The target is small ribosomal subunit protein bS6 from Oscillospiraceae.

Target sequence: MAKINENYEAMVIFSQKLDEEGVNALTTKFDDMIKANAENVELNVWGKRKLAYAINYETEGTYVLWSFNSKTEFPAELERVLGITDGVIRFLVTTK

Starting minibinder sequence: SHRALMELVKRYRKEFLEKNPGKATPQSALLFMQEVKDLAEEVRKGGMSIDEAVRKLRIFLKVEFPDIDINYSDEELRRIIERYLELMQ

Co-folded model of the target and the binder:
Amino acid sequence: MAKINENYEAMVIFSQKLDEEGVNALTTKFDDMIKANAENVELNVWGKRKLAYAINYETEGTYVLWSFNSKTEFPAELERVLGITDGVIRFLVTTK
Amino acid sequence: SHRALMELVKRYRKEFLEKNPGKATPQSALLFMQEVKDLAEEVRKGGMSIDEAVRKLRIFLKVEFPDIDINYSDEELRRIIERYLELMQ
């Protein structure tokens, strides 16, 4: 089976409990991870937004969007790491 | 499965854009599908009924996109959440 690269987006929501430095640290962590495994990486920080409903008593989160091109195996690894990272309250990784 | 979920998300993002020409953006379609995922997860965990999830999705659309005429029936919203739930398994 031939391996191909595809275009993906990852929308990640960080906890309101993080201060600016905490948000920056997690943003850098995932930016580094994505850049190590993907090409044409674009980062778009949407900023703090209200959640439609509370998640674990949180009412806001910091929304960050990555766009990237990677092998099809990378999105699952990104999701795995996102899912175990303290401070990440929501995420969606999908094809563009 | 993982691939099937991504294809479902891609399909419904495209549908969202098509139902709201000139108003919906790729960003708004992504926000919509993020909310669908989150609601489906709450239903899966038993923290919310499907009827509650549909109501919350309707409220989300009205609050997040007040300037967009979103032409989804409650049955269409329910189907989207249910399809996501099926593929999460």

Every structure and binding outcome here comes from prediction, not from measurement.

## Design 1: L30H+Q34N

The starting minibinder is the current lead, and both mutations fall in its helix 2. L30 rests against target M11, while Q34 touches target M11, F91 and L92 and hydrogen-bonds to the L92 backbone.

The predicted interaction with the target suffers badly. No reliable bound arrangement emerges, so there are no new contacts to inspect. Histidine may be too polar for this hydrophobic patch, and asparagine too short to reach the backbone, but the two effects cannot be separated.

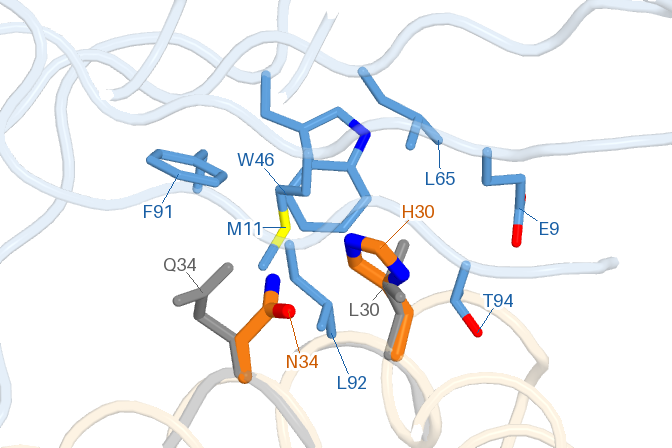
L30H+Q34N laid onto the earlier design's pose, with old side chains in gray, new ones in orange, and target residues including M11, F91 and L92 in blue. Throughout, dashed lines are the polar contacts of just the one model drawn; the description keeps to bonds found in a majority of the models.

## Design 2: R3Q+L30N

R3, in binder helix 1, forms a salt bridge with target E6, and binder L30 lies against target M11.

The pair is annotated as strongly reducing predicted affinity, and the binder cannot be placed with confidence. Glutamine removes a charge and asparagine puts an amide where a nonpolar contact was. Either could be responsible.

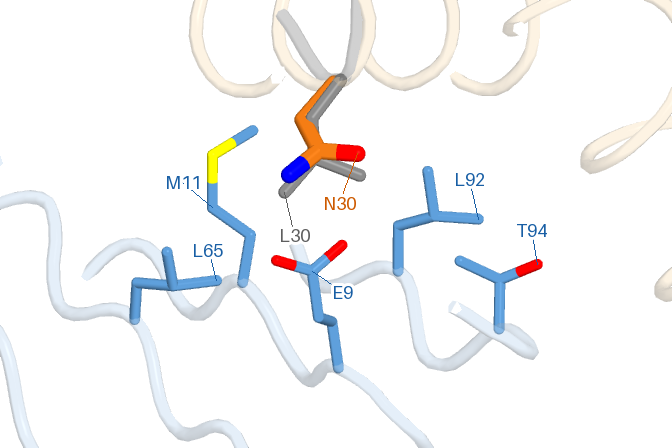
L30N laid onto the earlier design's pose, near target E9, M11 and L92.

## Design 3: K37M

K37, in binder helix 2, hydrogen-bonds to the backbone of target F91 and leans on target L92.

I'd call K37M a heavy loser for predicted binding, with no dependable model of the complex. Methionine keeps a long, flexible chain but lacks the charged amino group, which suggests that lysine's hydrogen-bonding tip matters here.

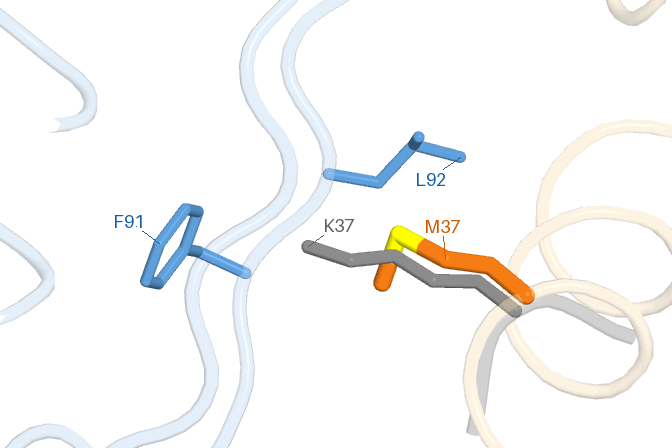
K37M beside target F91 and L92.

## Design 4: Q27F+E64Q

Binder Q27, in helix 2, sits against target W46. Binder E64, in helix 3, pairs with the positive charge of target R49.

Set against the current lead, this design is predicted to underperform by a wide margin, and its placement is uncertain. A phenyl ring might fit poorly beside the tryptophan, or the lost charge might matter; a double mutation cannot tell us which.

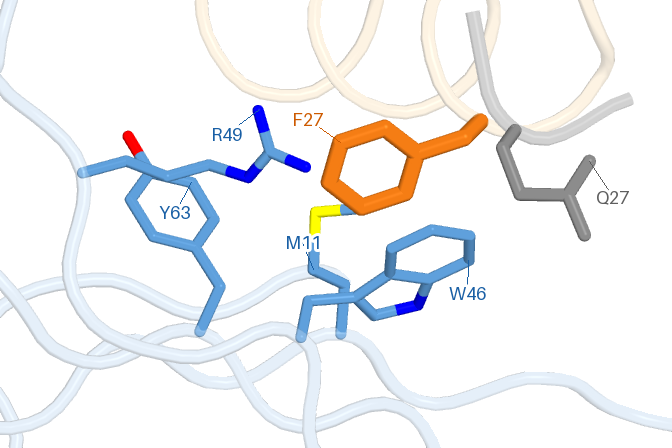
Q27F with target M11, W46, R49 and Y63.

## Design 5: Q27V+Y84F

Binder Q27, the neighbour of target W46, now changes together with Y84 in helix 5, which only grazes target L92.

In silico, Q27V+Y84F should lower affinity sharply. No convincing complex forms. Valine is short and a poor helix former, while the missing tyrosine hydroxyl could affect the binder's own fold, so neither mutation can be singled out.

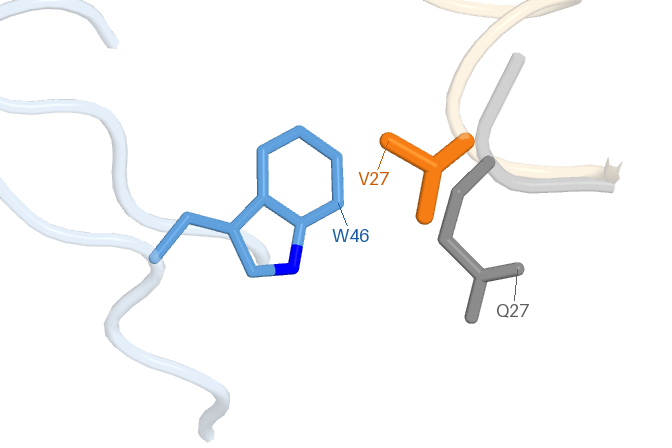
Q27V next to target W46.

## Design 6: V9I+Q34M

V9, in binder helix 1, touches target T94. Binder Q34 lies over target M11, F91 and L92, with its hydrogen bond to the L92 backbone.

The modelled interaction benefits, and V9I+Q34M becomes the current lead. I9 keeps the contact with target T94. M34 gives up the hydrogen bond but retains its neighbours and also reaches target I13 and R90. A flexible, nonpolar chain plausibly suits this largely hydrophobic stretch of sheet, although V9I may share the credit.

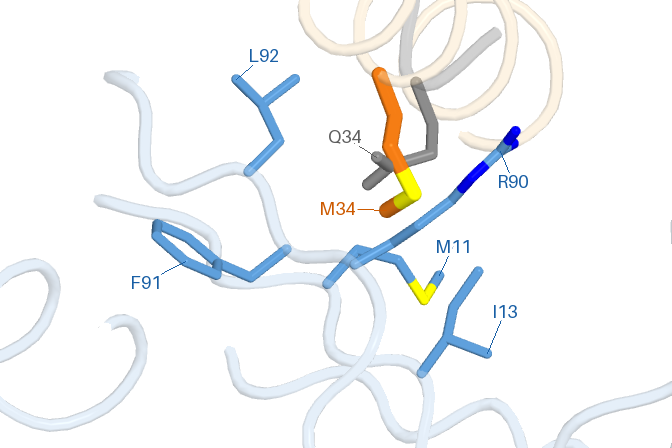
Q34M among target M11, I13, R90, F91 and L92.

## Design 7: M6V+K37L

In the new lead, M6 of helix 1 nestles against target Y8, T94 and T95. Binder K37 contacts target F91 and L92 and bonds to the F91 backbone.

The computed annotation is strongly affinity-reducing. V6 only brushes target T94 and T95, and L37 keeps just target L92. Binder H2 loses its contact with target A76 and its hydrogen bond to target E79. At target Y53, binder E35 loses a hydrogen bond while binder L39 gains a contact. Both shortened side chains could contribute to the decline.

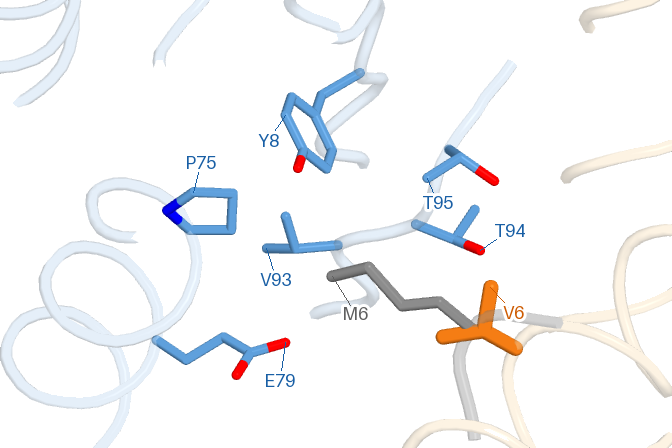
M6V with nearby target residues, including Y8, T94 and T95.

## Design 8: M6V

Here binder M6, which spans target Y8, T94 and T95, changes alone.

On the prediction, I'd call M6V a loser by a large margin. V6 holds only target T95, and a new contact between binder R13 and target T94 does not compensate. Valine probably lacks the necessary reach. Since M6V is so costly alone, design 7 says little about K37L.

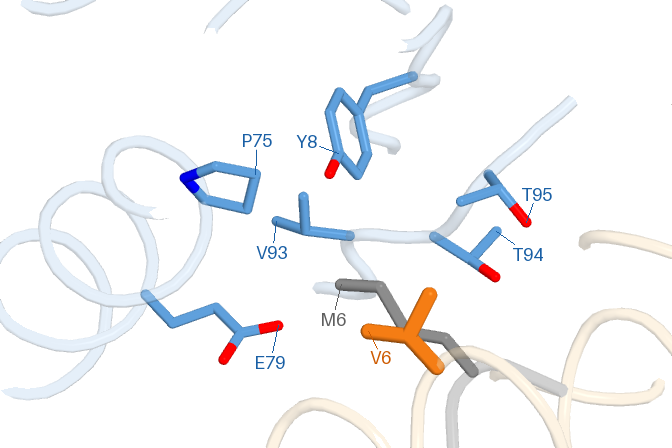
M6V facing target Y8, P75, V93, T94 and T95.

## Design 9: L30S

In the current lead, L30 of helix 2 touches target E9, M11 and L92.

L30S stands far below the lead in predicted binding and yields no trustworthy complex. Serine is probably too small and polar to cover this patch. The result isolates position 30 and agrees with the earlier designs that put histidine or asparagine there.

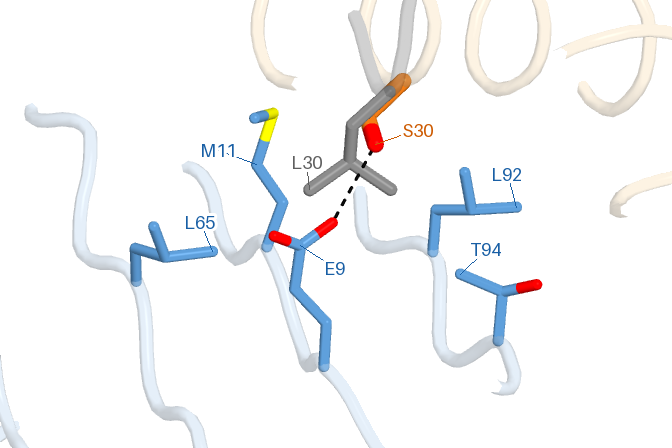
L30S near target E9, M11, L65, L92 and T94.

## Design 10: M6I

Binder M6, in contact with target Y8, T94 and T95, now becomes isoleucine.

In silico, M6I should lower affinity, though less severely than M6V. I6 likewise keeps only target T95, and binder R13 again picks up target T94. Neither branched residue seems to match methionine's reach. Isoleucine's extra carbon may soften the loss, but the contacts do not distinguish the two.

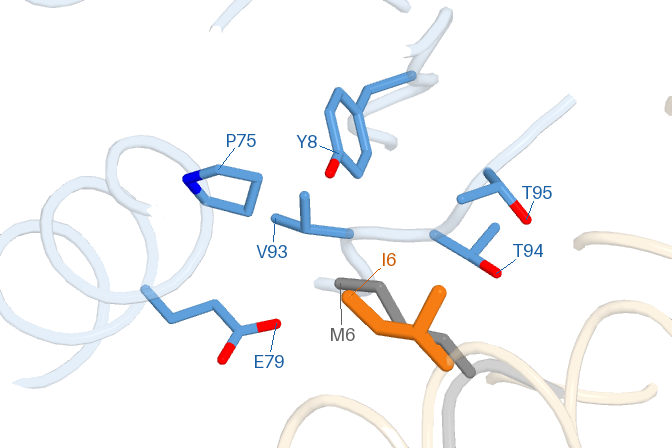
M6I facing target Y8, P75, V93, T94 and T95.

## Design 11: I9S+R13I

Both positions lie in binder helix 1. I9 rests on target T94, while R13 makes a salt bridge with target E9 and a hydrogen bond to the backbone of target T95.

The computed interaction suffers greatly. S9 and I13 each merely skim target T94, and both polar links disappear, although binder L30 gains target L65. Lost packing and lost charge pairing are both plausible causes.

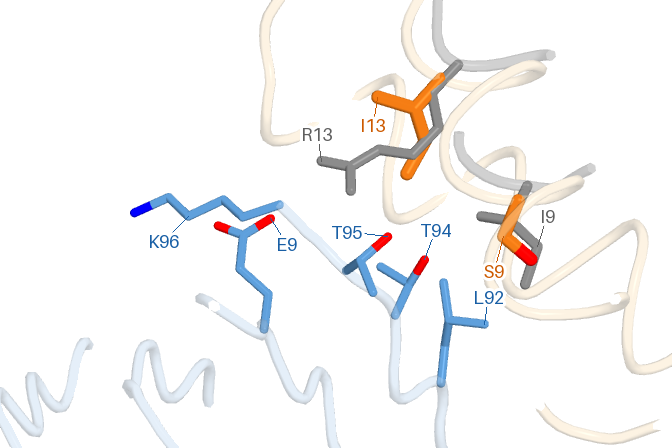
I9S+R13I opposite target E9, L92, T94 and T95.

## Design 12: K37E

This mutation reverses the charge of binder K37, which lies along target F91 and L92 and bonds to the F91 backbone.

K37E is annotated as sharply reducing predicted affinity. E37 turns to target R90 and forms a salt bridge, abandoning the lysine's contacts. Binder H2, E35 and V63 also lose links to target A76, Y53 and A52, respectively. Like methionine, glutamate cannot donate a side-chain hydrogen bond to the backbone, and a new ion pair is apparently no substitute.

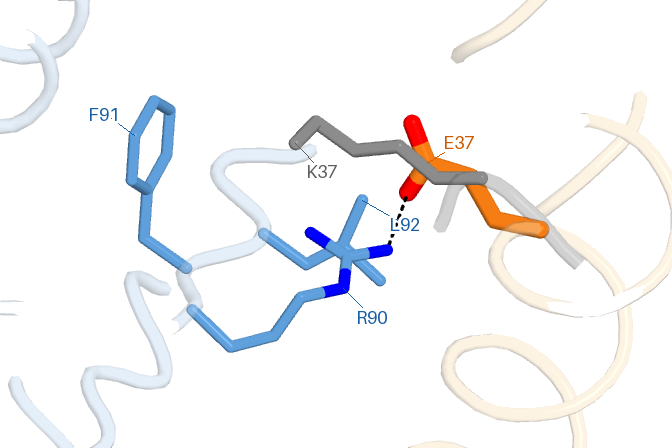
K37E beside target R90, F91 and L92.

## Design 13: D38F

D38, in binder helix 2, sits against target R90 and forms a salt bridge with it.

I'd call D38F a winner for predicted binding, and it joins V9I+Q34M in the current lead. F38 loses the salt bridge but stays against target R90. An aromatic ring can lie along an arginine and interact with its charge, which may be worth more than an ion pair competing with water.

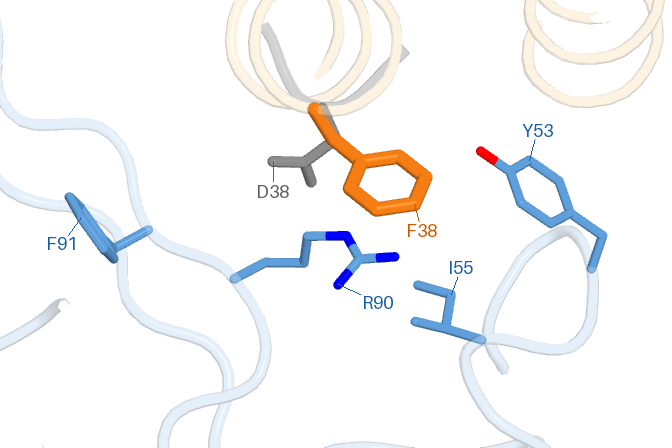
D38F with target Y53, I55, R90 and F91.

## Design 14: E64R

Binder E64, in helix 3, is the salt-bridge partner of target R49.

In predicted binding, E64R roughly matches the current lead, and it is not carried forward. R64 hydrogen-bonds to target Y63 and the backbone of target K50, while binder L30 loses touch with target E9. The new bonds may offset the lost bridge, or this position may simply contribute little.

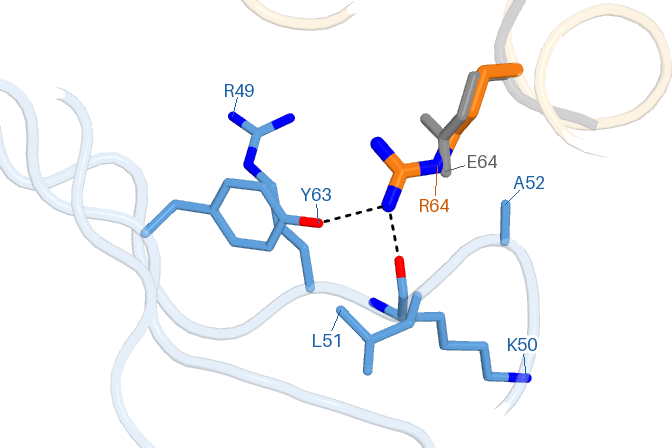
E64R near target R49, K50 and Y63.

## Design 15: K56L

K56, in binder helix 3, lies against Y53 in a target loop.

In silico, K56L should raise affinity, and it is added to the current lead. L56 keeps the contact and binder I59 now meets target Y53 too, though binder M6 loses target T95. Leucine probably gives the ring a better nonpolar partner, without a charge that needs to stay hydrated.

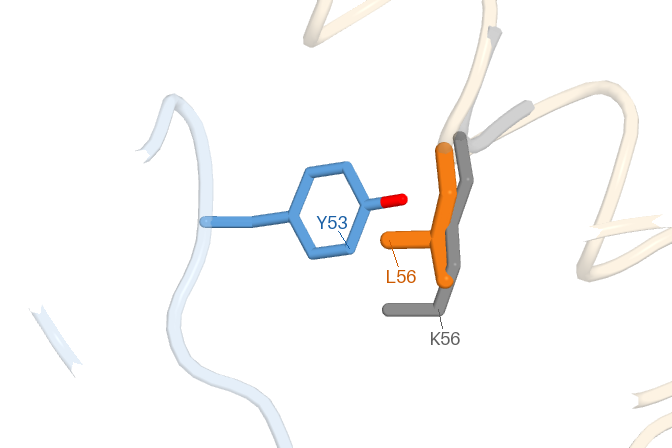
K56L next to target Y53.

## Design 16: L31A+L56F

L31, in binder helix 2, fits among target M11, W46 and Y63. Binder L56 touches target Y53.

The predicted interaction suffers severely. A31 retains only target M11, whereas F56 still meets target Y53. Binder M6 and M34 gain target T95 and Y63, respectively, without making up the difference. Lost packing at position 31 is the likelier cause, but the bulkier F56 is not tested alone.

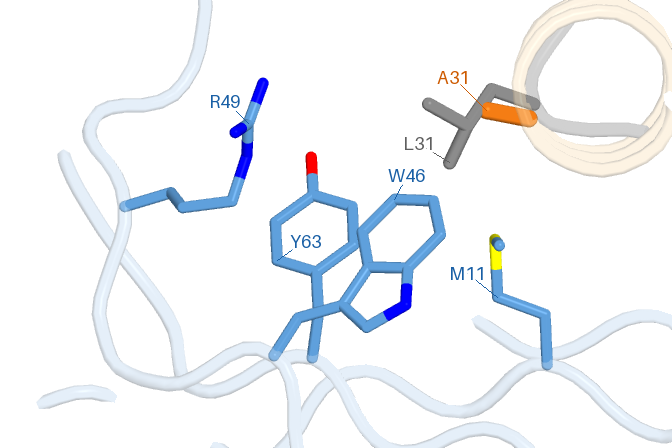
L31A among target M11, W46, R49 and Y63.

## Design 17: L56K+E64Q

In binder helix 3, L56 rests on target Y53 and E64 pairs with target R49.

The computed annotation is affinity-reducing, so the lead stands. K56 still touches target Y53, and Q64 trades the salt bridge for a hydrogen bond to the backbone of target K50. Binder I9, F38 and I59 lose target L92, I55 and Y53, respectively. Undoing K56L could be enough to explain the decline, leaving the role of E64Q unresolved.

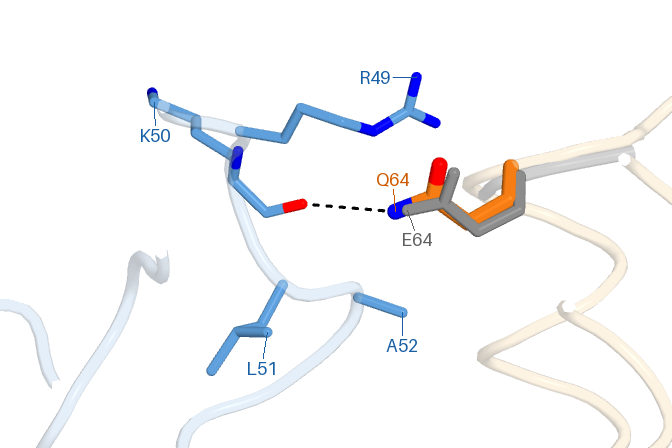
E64Q near target R49, K50, L51 and A52.

## What the predictions favor

The best design overall is V9I+Q34M+D38F+K56L, which is predicted to bind far better than the starting minibinder and gives a confidently modelled interface.

Final sequence: SHRALMELIKRYRKEFLEKNPGKATPQSALLFMMEVKFLAEEVRKGGMSIDEAVRLLRIFLKVEFPDIDINYSDEELRRIIERYLELMQ

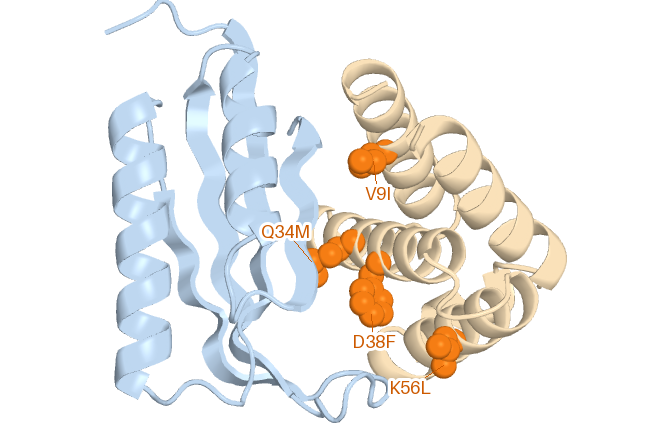
The whole final complex, with the target in pale blue, the binder in pale orange, and side chains that differ from the start as orange spheres.

The predictions favor a hydrophobic face on binder helix 2, with L30, L31 and M34 covering the target sheet around M11, W46 and L92. Beside it they favor binder K37, apparently for its hydrogen bond to the target F91 backbone, and phenylalanine over aspartate at position 38, against target R90 and I55.

On binder helix 1, they prefer a long, unbranched methionine at position 6 that reaches target Y8. Binder I9 and R13, which meet target T94 and E9, look worth keeping, though their roles are not separated. On binder helix 3, leucine at position 56 suits target Y53, with support from binder I59, while position 64 tolerates either charge.

The binder changes to avoid, on these predictions, are polar residues at 30, branched replacements at 6 and loss of the lysine at 37. Paired mutations also counsel caution about shrinking 9 or 31, or putting nonpolar residues at 13 or 27. This target appears to reward well-fitted nonpolar packing and a specific backbone hydrogen bond more reliably than salt bridges.